# Refining an antibody against a Bacteroides head-tail connector protein

The target, a head-tail connector protein from Bacteroides: MSELRVVTLDELKAQMRVDFEDEDDIITLYGSAAEDAIIEGTHRTLDELKRMGYAEKNGGSQEGELFPDRLKLAILILAAHNYRNREPVASVAQNSVPYSLEVYCKPYRKLTDREV

The starting binder, an antibody Fv: VH: QVQLQQSDAELVKPGASVKISCKASGYTFTSYLMHWAKQKPEQGLEWIGYIKPSKGSTKYNEKFKGKATLTADKSSSTAYMQLNSLTSEDSAVYFCKRSGLKHWGQGTTLTVSS VL: DIQMTQSPASLSVSVGETVTITCRASENVEGFLAWYQQKQGKSPQLLVYAARLLQDGVPSRFSGSGSGTQYSLKINSLQSEDFGSYYCQHISKNPYTFGGGTRLEIK

The predicted pose of the binder on its target:
């Protein structure tokens, strides 16, 4: 997806320490690719993750939507890392989550039949 | 739902100025750049420049410096492009486009007729 | 400025055929390249971003490829709704130039 669904452009730029506008489209692509990688790594839909994040903050209620803070941080860290290293955006979107970020993602990961 | 609604087609005389508007809705106007592009019939697209609505800061394609002036009104969520000293070479369809590649206005046709 | 050379300028093909459109950049654009489709009288619509990522809702018969200075858009099993104009654009640096376009026509 070419658009941001979770993080904002301002949050990405703050994480990257960028204060100019010429790369806003590039930074958006790194952000959206990181969202894809983190969300796909959970094997859950965005809607499922938002219900889980809301439940965490509201006593188990699934009446609302709030993306989990730890996954949001993982997205920001991943996007900034790939931006600084000029990783190919398409590869970021398809690759597994870096090992250093698995601790943020593991609590939200859906177990599949092949992983039992 | 992101929408970019541009002003109606314009018919103007050489030497005049025109101001094309692009009203944004469905997103936080101040969080994204607004780009502008020119398309002449049977010719390609040309990038004109962008404005950052939160600051009013602009960047231009050098080709359009002095021709185009970009402004934005935060209170109405509207971006503007003024074109000066119009000639027949300025006859084109002009698009506004939000940063993020996907969202384009419907286009505004400018006809400069002697 | 980065010049974008798009080819072919026009192409006549039949439904069901496979089409490849190319863009060559005068310098490395690092995969920061988008492909757009434009129907007559309409605004451009995003097909491919980051050289090879497909925008949501775009049919899988479209695919992008390339790196560095050479990029391609491929349309497999062309459908009647695929006729129109196609443009590449780099977003690497100011000015964010477009290719000259490719008009895809029936027959």
């Amino acid at each position: 997806m070419s658009e941001l669904r979770v993080v904002t452009l301002d949050e990405l730029k703050a994480q990257m320490r960028v204060d100019f506008e010429d790369e806003d489209d590039i930074i958006t692509l790194y952000g959206s690719a990181a969202e894809d990688a983190i969300i796909e790594g959970t094997h859950r839909t965005l809607d499922e993750l938002k219900r889980m994040g809301y439940a965490e903050k509201n006593g188990g209620s699934q009446e609302g939507e709030l993306f989990p803070d730890r996954l949001k941080l993982a997205i920001l860290i991943l996007a900034a890392h790939n931006y600084r290293n000029r990783e190919p955006v398409a590869s970021v979107a398809q690759n597994s989550v870096p090992y250093s970020l698995e601790v943020y993602c593991k609590p939200y990961r859906k177990l599949t039949d092949r992983e039992v | 739902q992101v929408q970019l609604q541009q002003s109606d087609a314009e018919l103007v005389k050489p030497g005049a100025s025109v101001k094309i508007s692009c009203k944004a809705s469905g997103y936080t106007f101040t969080s994204y750049l607004m780009h502008w592009a020119k398309q002449k019939p049977e010719q390609g697209l040309e990038w004109i420049g962008y404005i950052k609505p939160s600051k009013g800061s602009t960047k231009y394609n050098e080709k359009f410096k002095g021709k185009a002036t970009l402004t934005a009104d935060k209170s109405s969520s509207t971006a503007y492009m003024q074109l000066n000293s119009l000639t027949s070479e300025d006859s084109a369809v002009y698009f506004c486009k939000r940063s993020g590649l996907k969202h384009w206005g419907q286009g505004t046709t400018l006809t400069v007729s002697s | 400025d980065i010049q974008m050379t798009q080819s072919p300028a026009s192409l006549s093909v039949s439904v069901g055929e496979t089409v490849t459109i190319t863009c060559r950049a005068s310098e490395n654009v690092e995969g920061f390249l988008a492909w757009y489709q434009q129907k007559q009288g309409k605004s451009p619509q995003l097909l491919v971003y980051a050289a090879r990522l497909l925008q949501d809702g775009v049919p899988s018969r479209f695919s992008g490829s390339g790196s560095g200075t050479q990029y391609s858009l491929k349309i497999n099993s062309l459908q009647s709704e695929d006729f129109g104009s196609y443009y590449c654009q780099h977003i690497s640096k100011n000015p964010y130039t477009f290719g000259g376009g490719t008009r895809l026509e029936i027959k």

Every structure and binding effect here was a computational prediction, with nothing measured in the laboratory. Binder residues carry the label VH or VL, and unlabelled residues belong to the target. Numbering runs sequentially along each chain and follows no antibody scheme.

Let's get our bearings on the site. VH faced an acidic stretch, E21, D22, D24 and D25, and also reached E3 near the target's N terminus. VL covered a more hydrophobic surface, formed by the helical residues I26, L29, Y30, V89, A90 and A93. Each step applied its replacements to the best design so far.

## Step 1

We began with VH L33→M, VH K55→R and VH L101→N, and what we got was a large decline in predicted binding. VH L33 had rested against E21 and D24, VH K55 had paired with E21, and VH L101 had covered D25 and L29. The variant could not be placed reliably. A polar asparagine may have suited L29 poorly, but any of the replacements could have contributed. We kept the starting design.

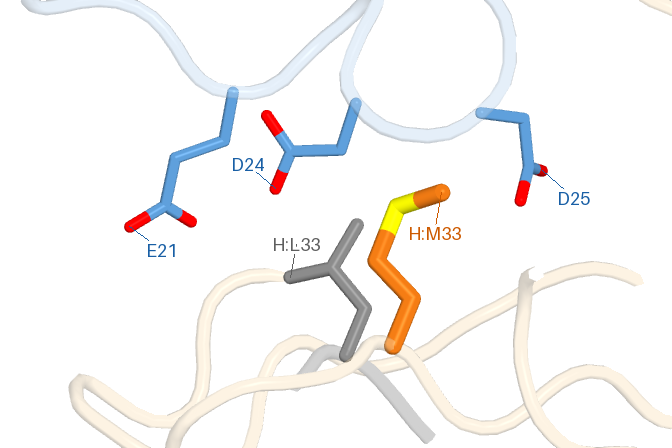
VH L33→M near E21, D24 and D25, with the old side chain in gray, the new one in orange and target residues in blue. Here and below, any dashes link polar atoms that lie close in one sampled model; some don't hold up in repeat predictions, and the text doesn't count them.

## Step 2

Once VL F32→W and VL L53→V were introduced, the modelled interaction weakened. The tryptophan kept the phenylalanine's contacts with I26, Y30 and V89, but traded R86 for L29. The shorter valine held A90 and lost A93. Across the interface, VH K102 lost its salt bridge to E3, suggesting that altered VL packing had shifted VH too.

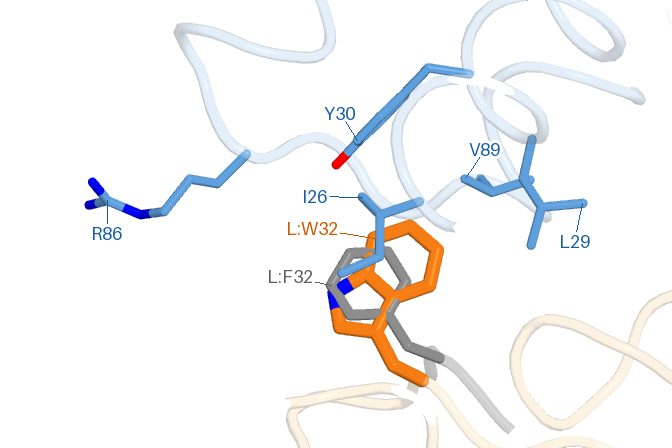
VL F32→W among I26, L29, Y30, R86 and V89.

## Step 3

Assessed with VH K55→Y and VL L53→R, the binder was predicted to fall far short of the best design so far. No dependable complex emerged. Tyrosine removed a charge that had paired with E21, while arginine put one where leucine had met A90 and A93. Either mismatch could have been costly.

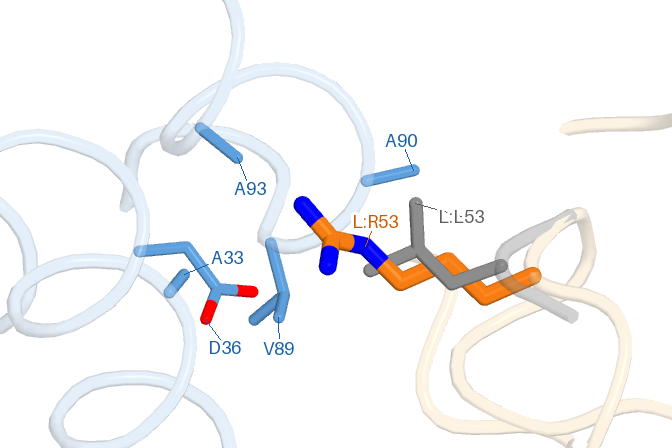
VL L53→R near D36, V89, A90 and A93.

## Step 4

Honestly, the mutant with VH Y50→I, VL Y49→F and VL I91→P looked like a big setback in the predictions. Its position on the target was uncertain. Previously, VH Y50 had hydrogen-bonded to D22, VL Y49 had bonded to the backbone of M1 and S2, and VL I91 had leaned on D25 and I26. Losing the hydroxyls may have mattered, and proline may have distorted CDR-L3.

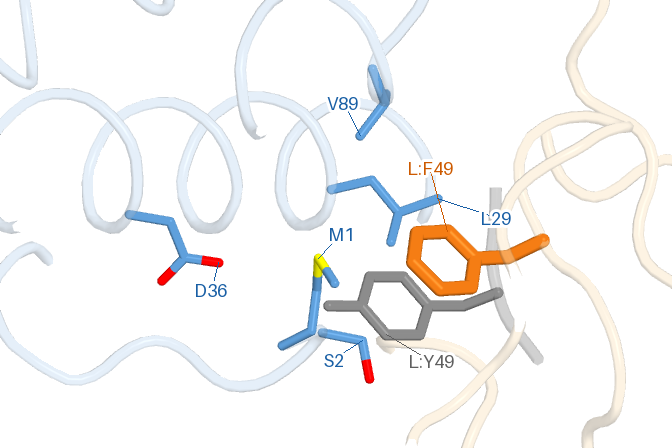
VL Y49→F beside M1, S2 and L29.

## Step 5

For the variant with VH S31→D, VH S99→E and VL S92→A, predicted affinity was much lower. The serines had only grazed L9, D25 and I26, respectively, so lost contacts explained little, and no trustworthy new arrangement was found. Possibly the added carboxylates were repelled by this acidic surface.

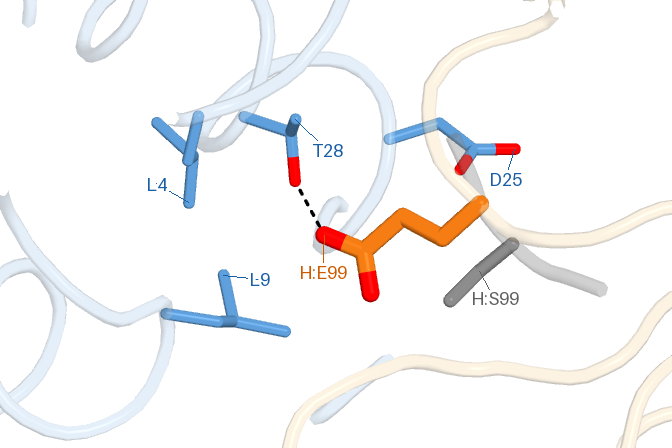
VH S99→E near L4, L9, D25 and T28.

## Step 6

Introducing VH S99→A and VH K102→G gave us a steep decline in computed binding. Alanine skimmed D25 much as serine had. Glycine, lacking a side chain, gave up the lysine's packing and salt bridge with E3, and neighbouring VH L101 came away from L29. Those losses pointed toward the glycine, although it was not tested alone.

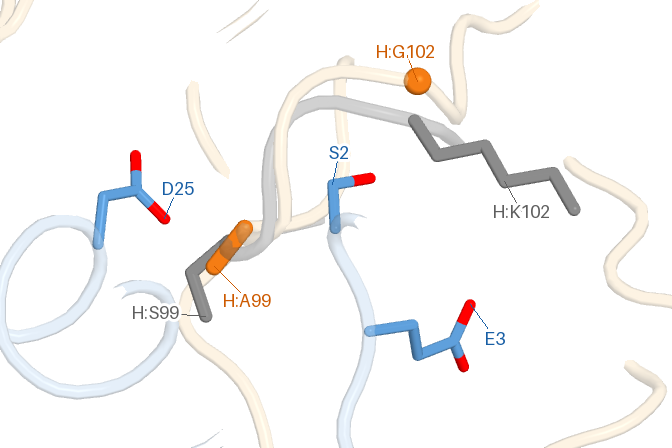
VH K102→G and VH S99→A with S2, E3 and D25.

## Step 7

Once VH Y50→H and VH K59→N were in, the predicted interaction weakened sharply. The tyrosine had lain against E21 and bonded to D22, whereas histidine hardly reached E21. Asparagine offered D22 a neutral hydrogen bond in place of lysine's salt bridge, and VL L53 lost A93. A looser hold on the acidic loop was a plausible cause.

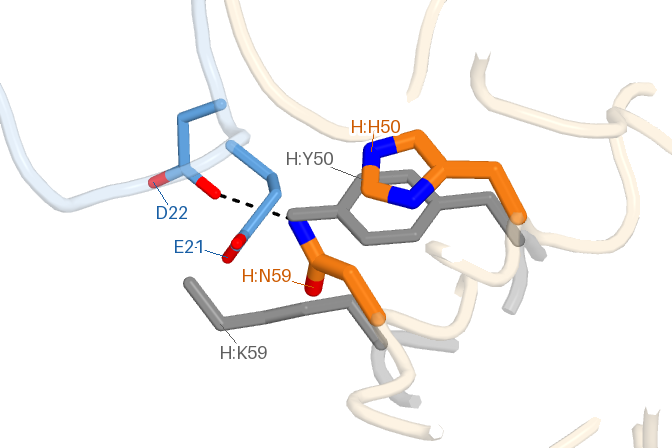
VH Y50→H and VH K59→N beside E21 and D22.

## Step 8

Assessed with VH L101→I, VL E30→L and VL R52→E, the binder badly underperformed the best design so far in the calculations. Isoleucine, which branches closer to the backbone, kept D25 but missed L29. VL L30 could not reproduce the glutamate's salt bridge with R86. VL E52 sat against A90 as arginine had, while VL L53 lost A93. The costs of these changes could not be separated.

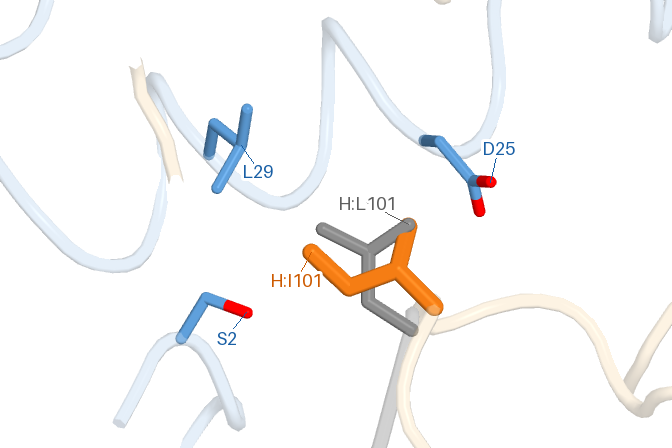
VH L101→I near S2, D25 and L29.

## Step 9

Frankly, the mutant with VH S31→D, VH L101→K and VL Y96→S looked like a long way backward for predicted binding. It had no convincing placement. Lysine brought charge where leucine had met hydrophobic L29, and serine was probably too short to inherit the tyrosine's bond to the D22 backbone. VH S31 had merely brushed L9.

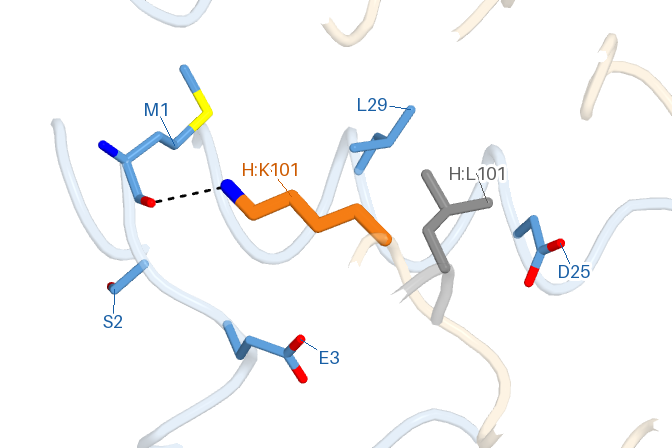
VH L101→K near E3, D25 and L29.

## Step 10

With VL A50→W and VL I91→R, expected affinity was far below that of the best design so far. The small alanine had fitted against V89, and the isoleucine against D25 and I26. Both replacements were much larger, so crowding was a reasonable guess, though there was no reliable complex to confirm it.

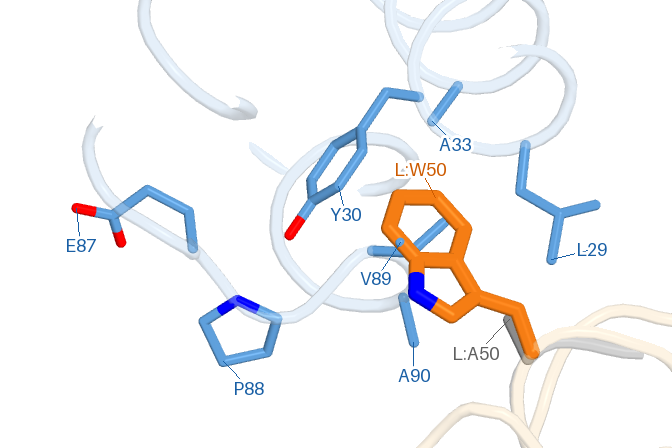
VL A50→W, laid onto the earlier design's pose, near L29, Y30 and V89.

## Step 11

We introduced VH Y50→W, VH K59→R and VL F32→L, and got a decline in predicted binding. Tryptophan lay against E21 and D22 without the tyrosine's hydrogen bond, while arginine preserved the D22 salt bridge. VL L32 retained only I26, leaving Y30, R86 and V89. That patch seemed to suit a broad aromatic ring, though the missing hydrogen bond may also have counted.

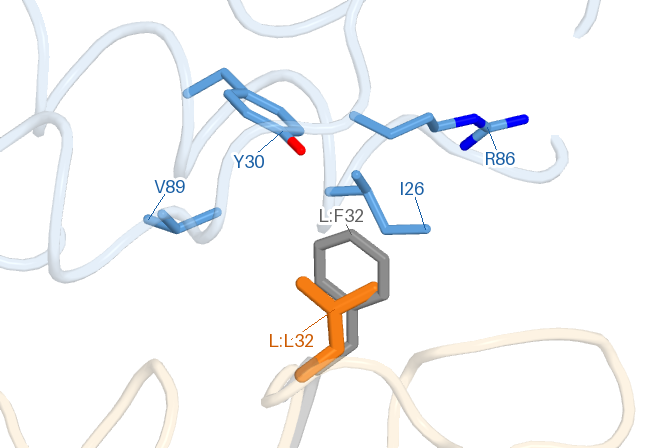
VL F32→L with I26, Y30, R86 and V89.

## Step 12

Once VL F32→V and VL A50→P were introduced, the computed interaction weakened greatly, and the binding geometry was unresolved. Valine probably could not span the phenylalanine's patch from I26 to V89. Proline, with its restricted backbone, may have reshaped CDR-L2 where alanine had met V89.

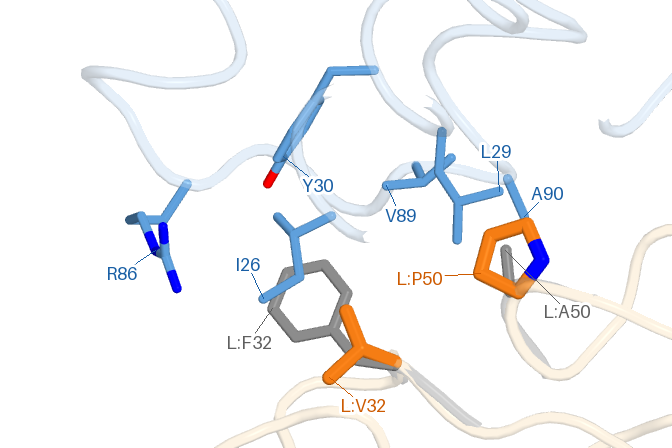
VL F32→V and VL A50→P, laid onto the earlier design's pose, near I26, Y30 and V89.

## Step 13

Assessed with VH K52→Y, VH G100→N and VL Y96→H, the binder was predicted to do far worse than the best design so far. Yet hydrogen bonds appeared: VH Y52 reached D10, and VH N100 added S2 and E3 while keeping glycine's backbone bond to D25. Against that, the VH K52 salt bridge to E21 vanished, and VL H96 rested on D25 without the tyrosine's bond to D22. VH L101 also lost L29, and VL I91 lost I26. Apparently the new polar contacts, which must compete with water, did not repay those losses.

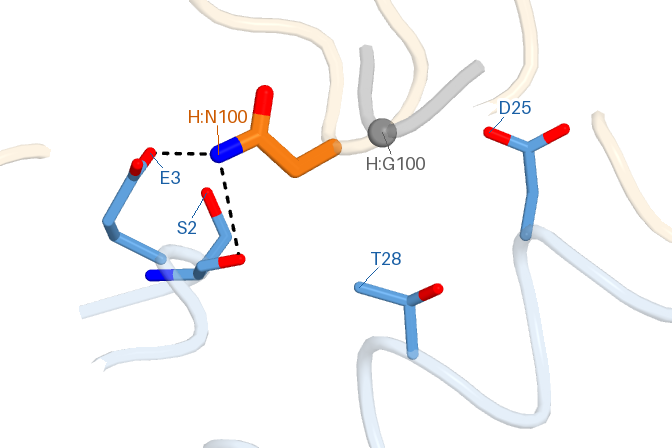
VH G100→N among S2, E3, D25 and T28.

## Step 14

Honestly, the mutant with VH S31→F, VH K102→T and VL R52→L looked like a wash in the predictions. Phenylalanine, like serine, only brushed L9, and leucine took over arginine's contact with A90. Threonine replaced the E3 salt bridge with a hydrogen bond, suggesting that a neutral partner could serve there. We still kept the starting design.

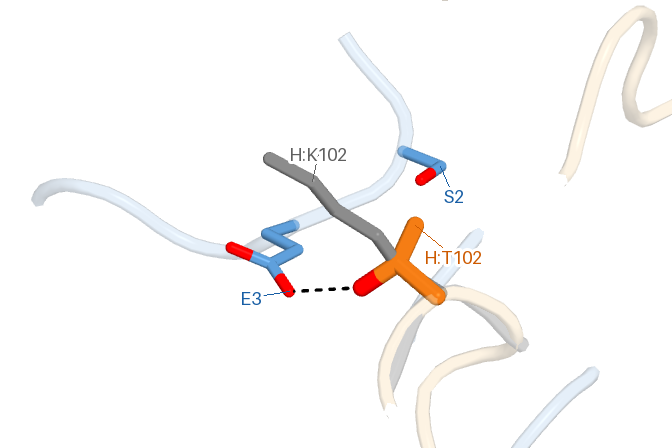
VH K102→T beside S2 and E3.

## Step 15

For the variant with VH K52→Y, VL Y49→N and VL R52→G, modelled affinity was much lower, and no clear binding mode emerged. The replacements removed a lysine paired with E21, a ring spanning M1, S2 and L29, and a side chain touching A90. Any of those losses could have hurt.

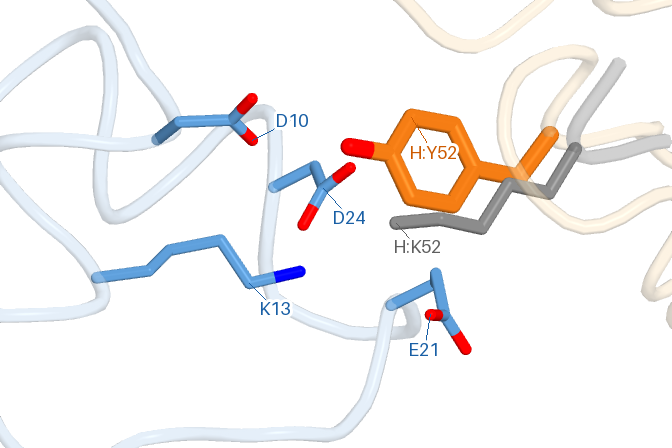
VH K52→Y, laid onto the earlier design's pose, near D10, K13, E21 and D24.

## Step 16

We introduced VL R52→E and VL Y96→W, and what we got was an improvement in predicted binding. Glutamate kept the contact with A90. Tryptophan exchanged the tyrosine's backbone hydrogen bond for packing against D22, and VH K97 gained a salt bridge to D25. The larger ring may have seated the acidic stretch better, but the charge reversal could also have helped. Both replacements were carried forward.

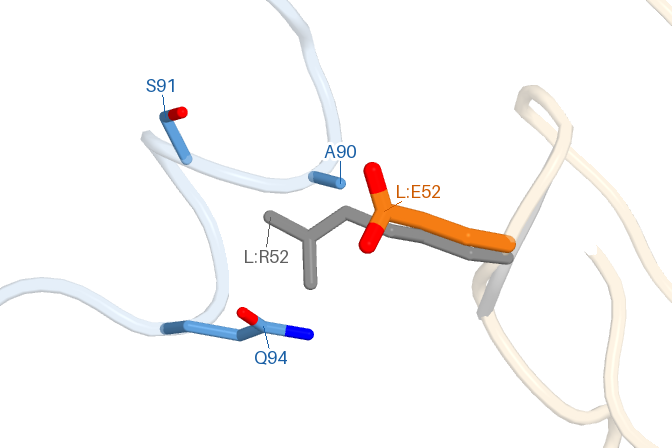
VL R52→E near A90, S91 and Q94.

## Step 17

Once VH S57→R, VH S99→G and VL N94→Y were added, the predicted interaction persisted at about the same strength. Arginine formed a salt bridge with E21 where serine had made no lasting contact, and glycine still only grazed D25. Tyrosine turned a glancing contact with D22 into packing and a bond to its backbone.

Meanwhile, VH K52 switched its salt bridge from E21 to D24, and D25 lost VH K97 but gained a hydrogen bond from VH H35. Gains and losses may have cancelled, and the step 16 design stayed.

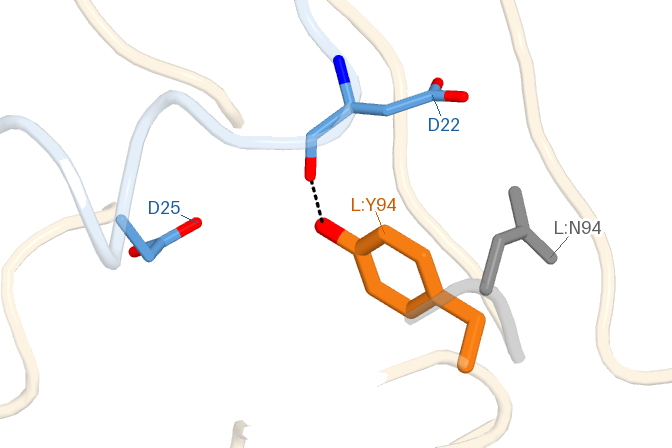
VL N94→Y beside D22 and D25.

## Step 18

Assessed with VH S99→G, VH G100→P and VL N94→Y, the binder was predicted to outperform the best design so far, and all three were kept. Proline gave up glycine's backbone hydrogen bond to D25 but laid its ring against D25, T28 and L29. The other replacements behaved as in step 17, with similar exchanges around E21 and D25, and VH K55 gained a bond to the D19 backbone.

That comparison pointed to proline's packing, and perhaps its stiffness. It did not isolate proline, however, because step 17 had also carried VH S57→R.

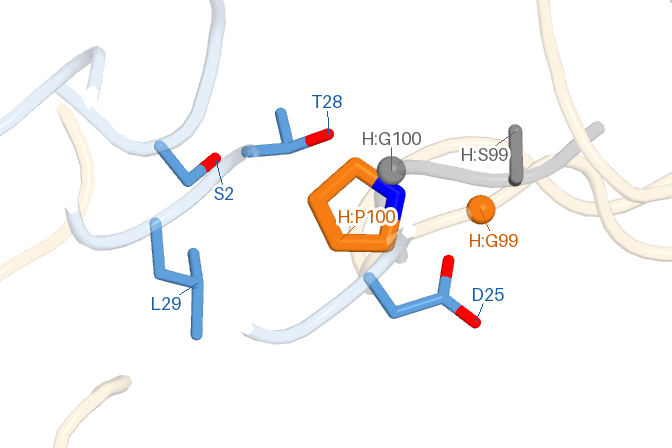
VH G100→P and VH S99→G with S2, D25, T28 and L29.

## What this target asked of a binder

The best design overall came from step 18. It differed from the start by VH S99→G, VH G100→P, VL R52→E, VL N94→Y and VL Y96→W, and had better predicted binding and a confidently modelled interface.

Its sequences: VH: QVQLQQSDAELVKPGASVKISCKASGYTFTSYLMHWAKQKPEQGLEWIGYIKPSKGSTKYNEKFKGKATLTADKSSSTAYMQLNSLTSEDSAVYFCKRGPLKHWGQGTTLTVSS VL: DIQMTQSPASLSVSVGETVTITCRASENVEGFLAWYQQKQGKSPQLLVYAAELLQDGVPSRFSGSGSGTQYSLKINSLQSEDFGSYYCQHISKYPWTFGGGTRLEIK

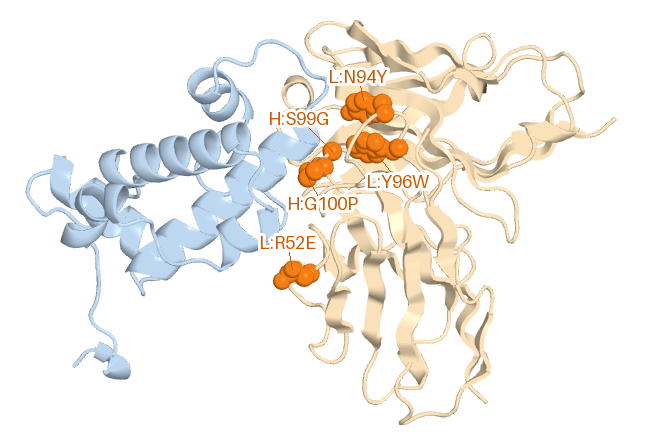
The whole final complex, with the target in pale blue, the binder in pale orange and side chains that differ from the start as orange spheres.

So what should you take away? Along the acidic stretch, the predictions favored positive charges backed by aromatic rings. VH K52, VH K55 and VH K59 paired with D24, E21 and D22, respectively. VH Y50 and VL Y94 combined packing with hydrogen bonds, and VL W96 finished against D25. At the N terminus, VH R98, VH K102 and VH H103 engaged E3, although a neutral hydrogen-bonding side chain appeared acceptable at VH 102. VL Y49 held the backbone of M1 and S2.

On the helices, the predictions favored closely fitted nonpolar side chains: VH P100 and VH L101 on L29, VL F32 across I26, Y30 and V89, small VL A50 on V89, and VL L53 on A90 and A93. VL 52 seemed more permissive, touching A90 as arginine, leucine or glutamate.

Because replacements always came in groups, the warnings remained inferences. The predictions argued against stripping lysines from CDR-H2, adding acids to VH near the acidic surface, putting polar side chains on the hydrophobic patch, or resizing the residues that fitted it. They also gave no support to gaining hydrogen bonds at the price of packing against I26 and L29.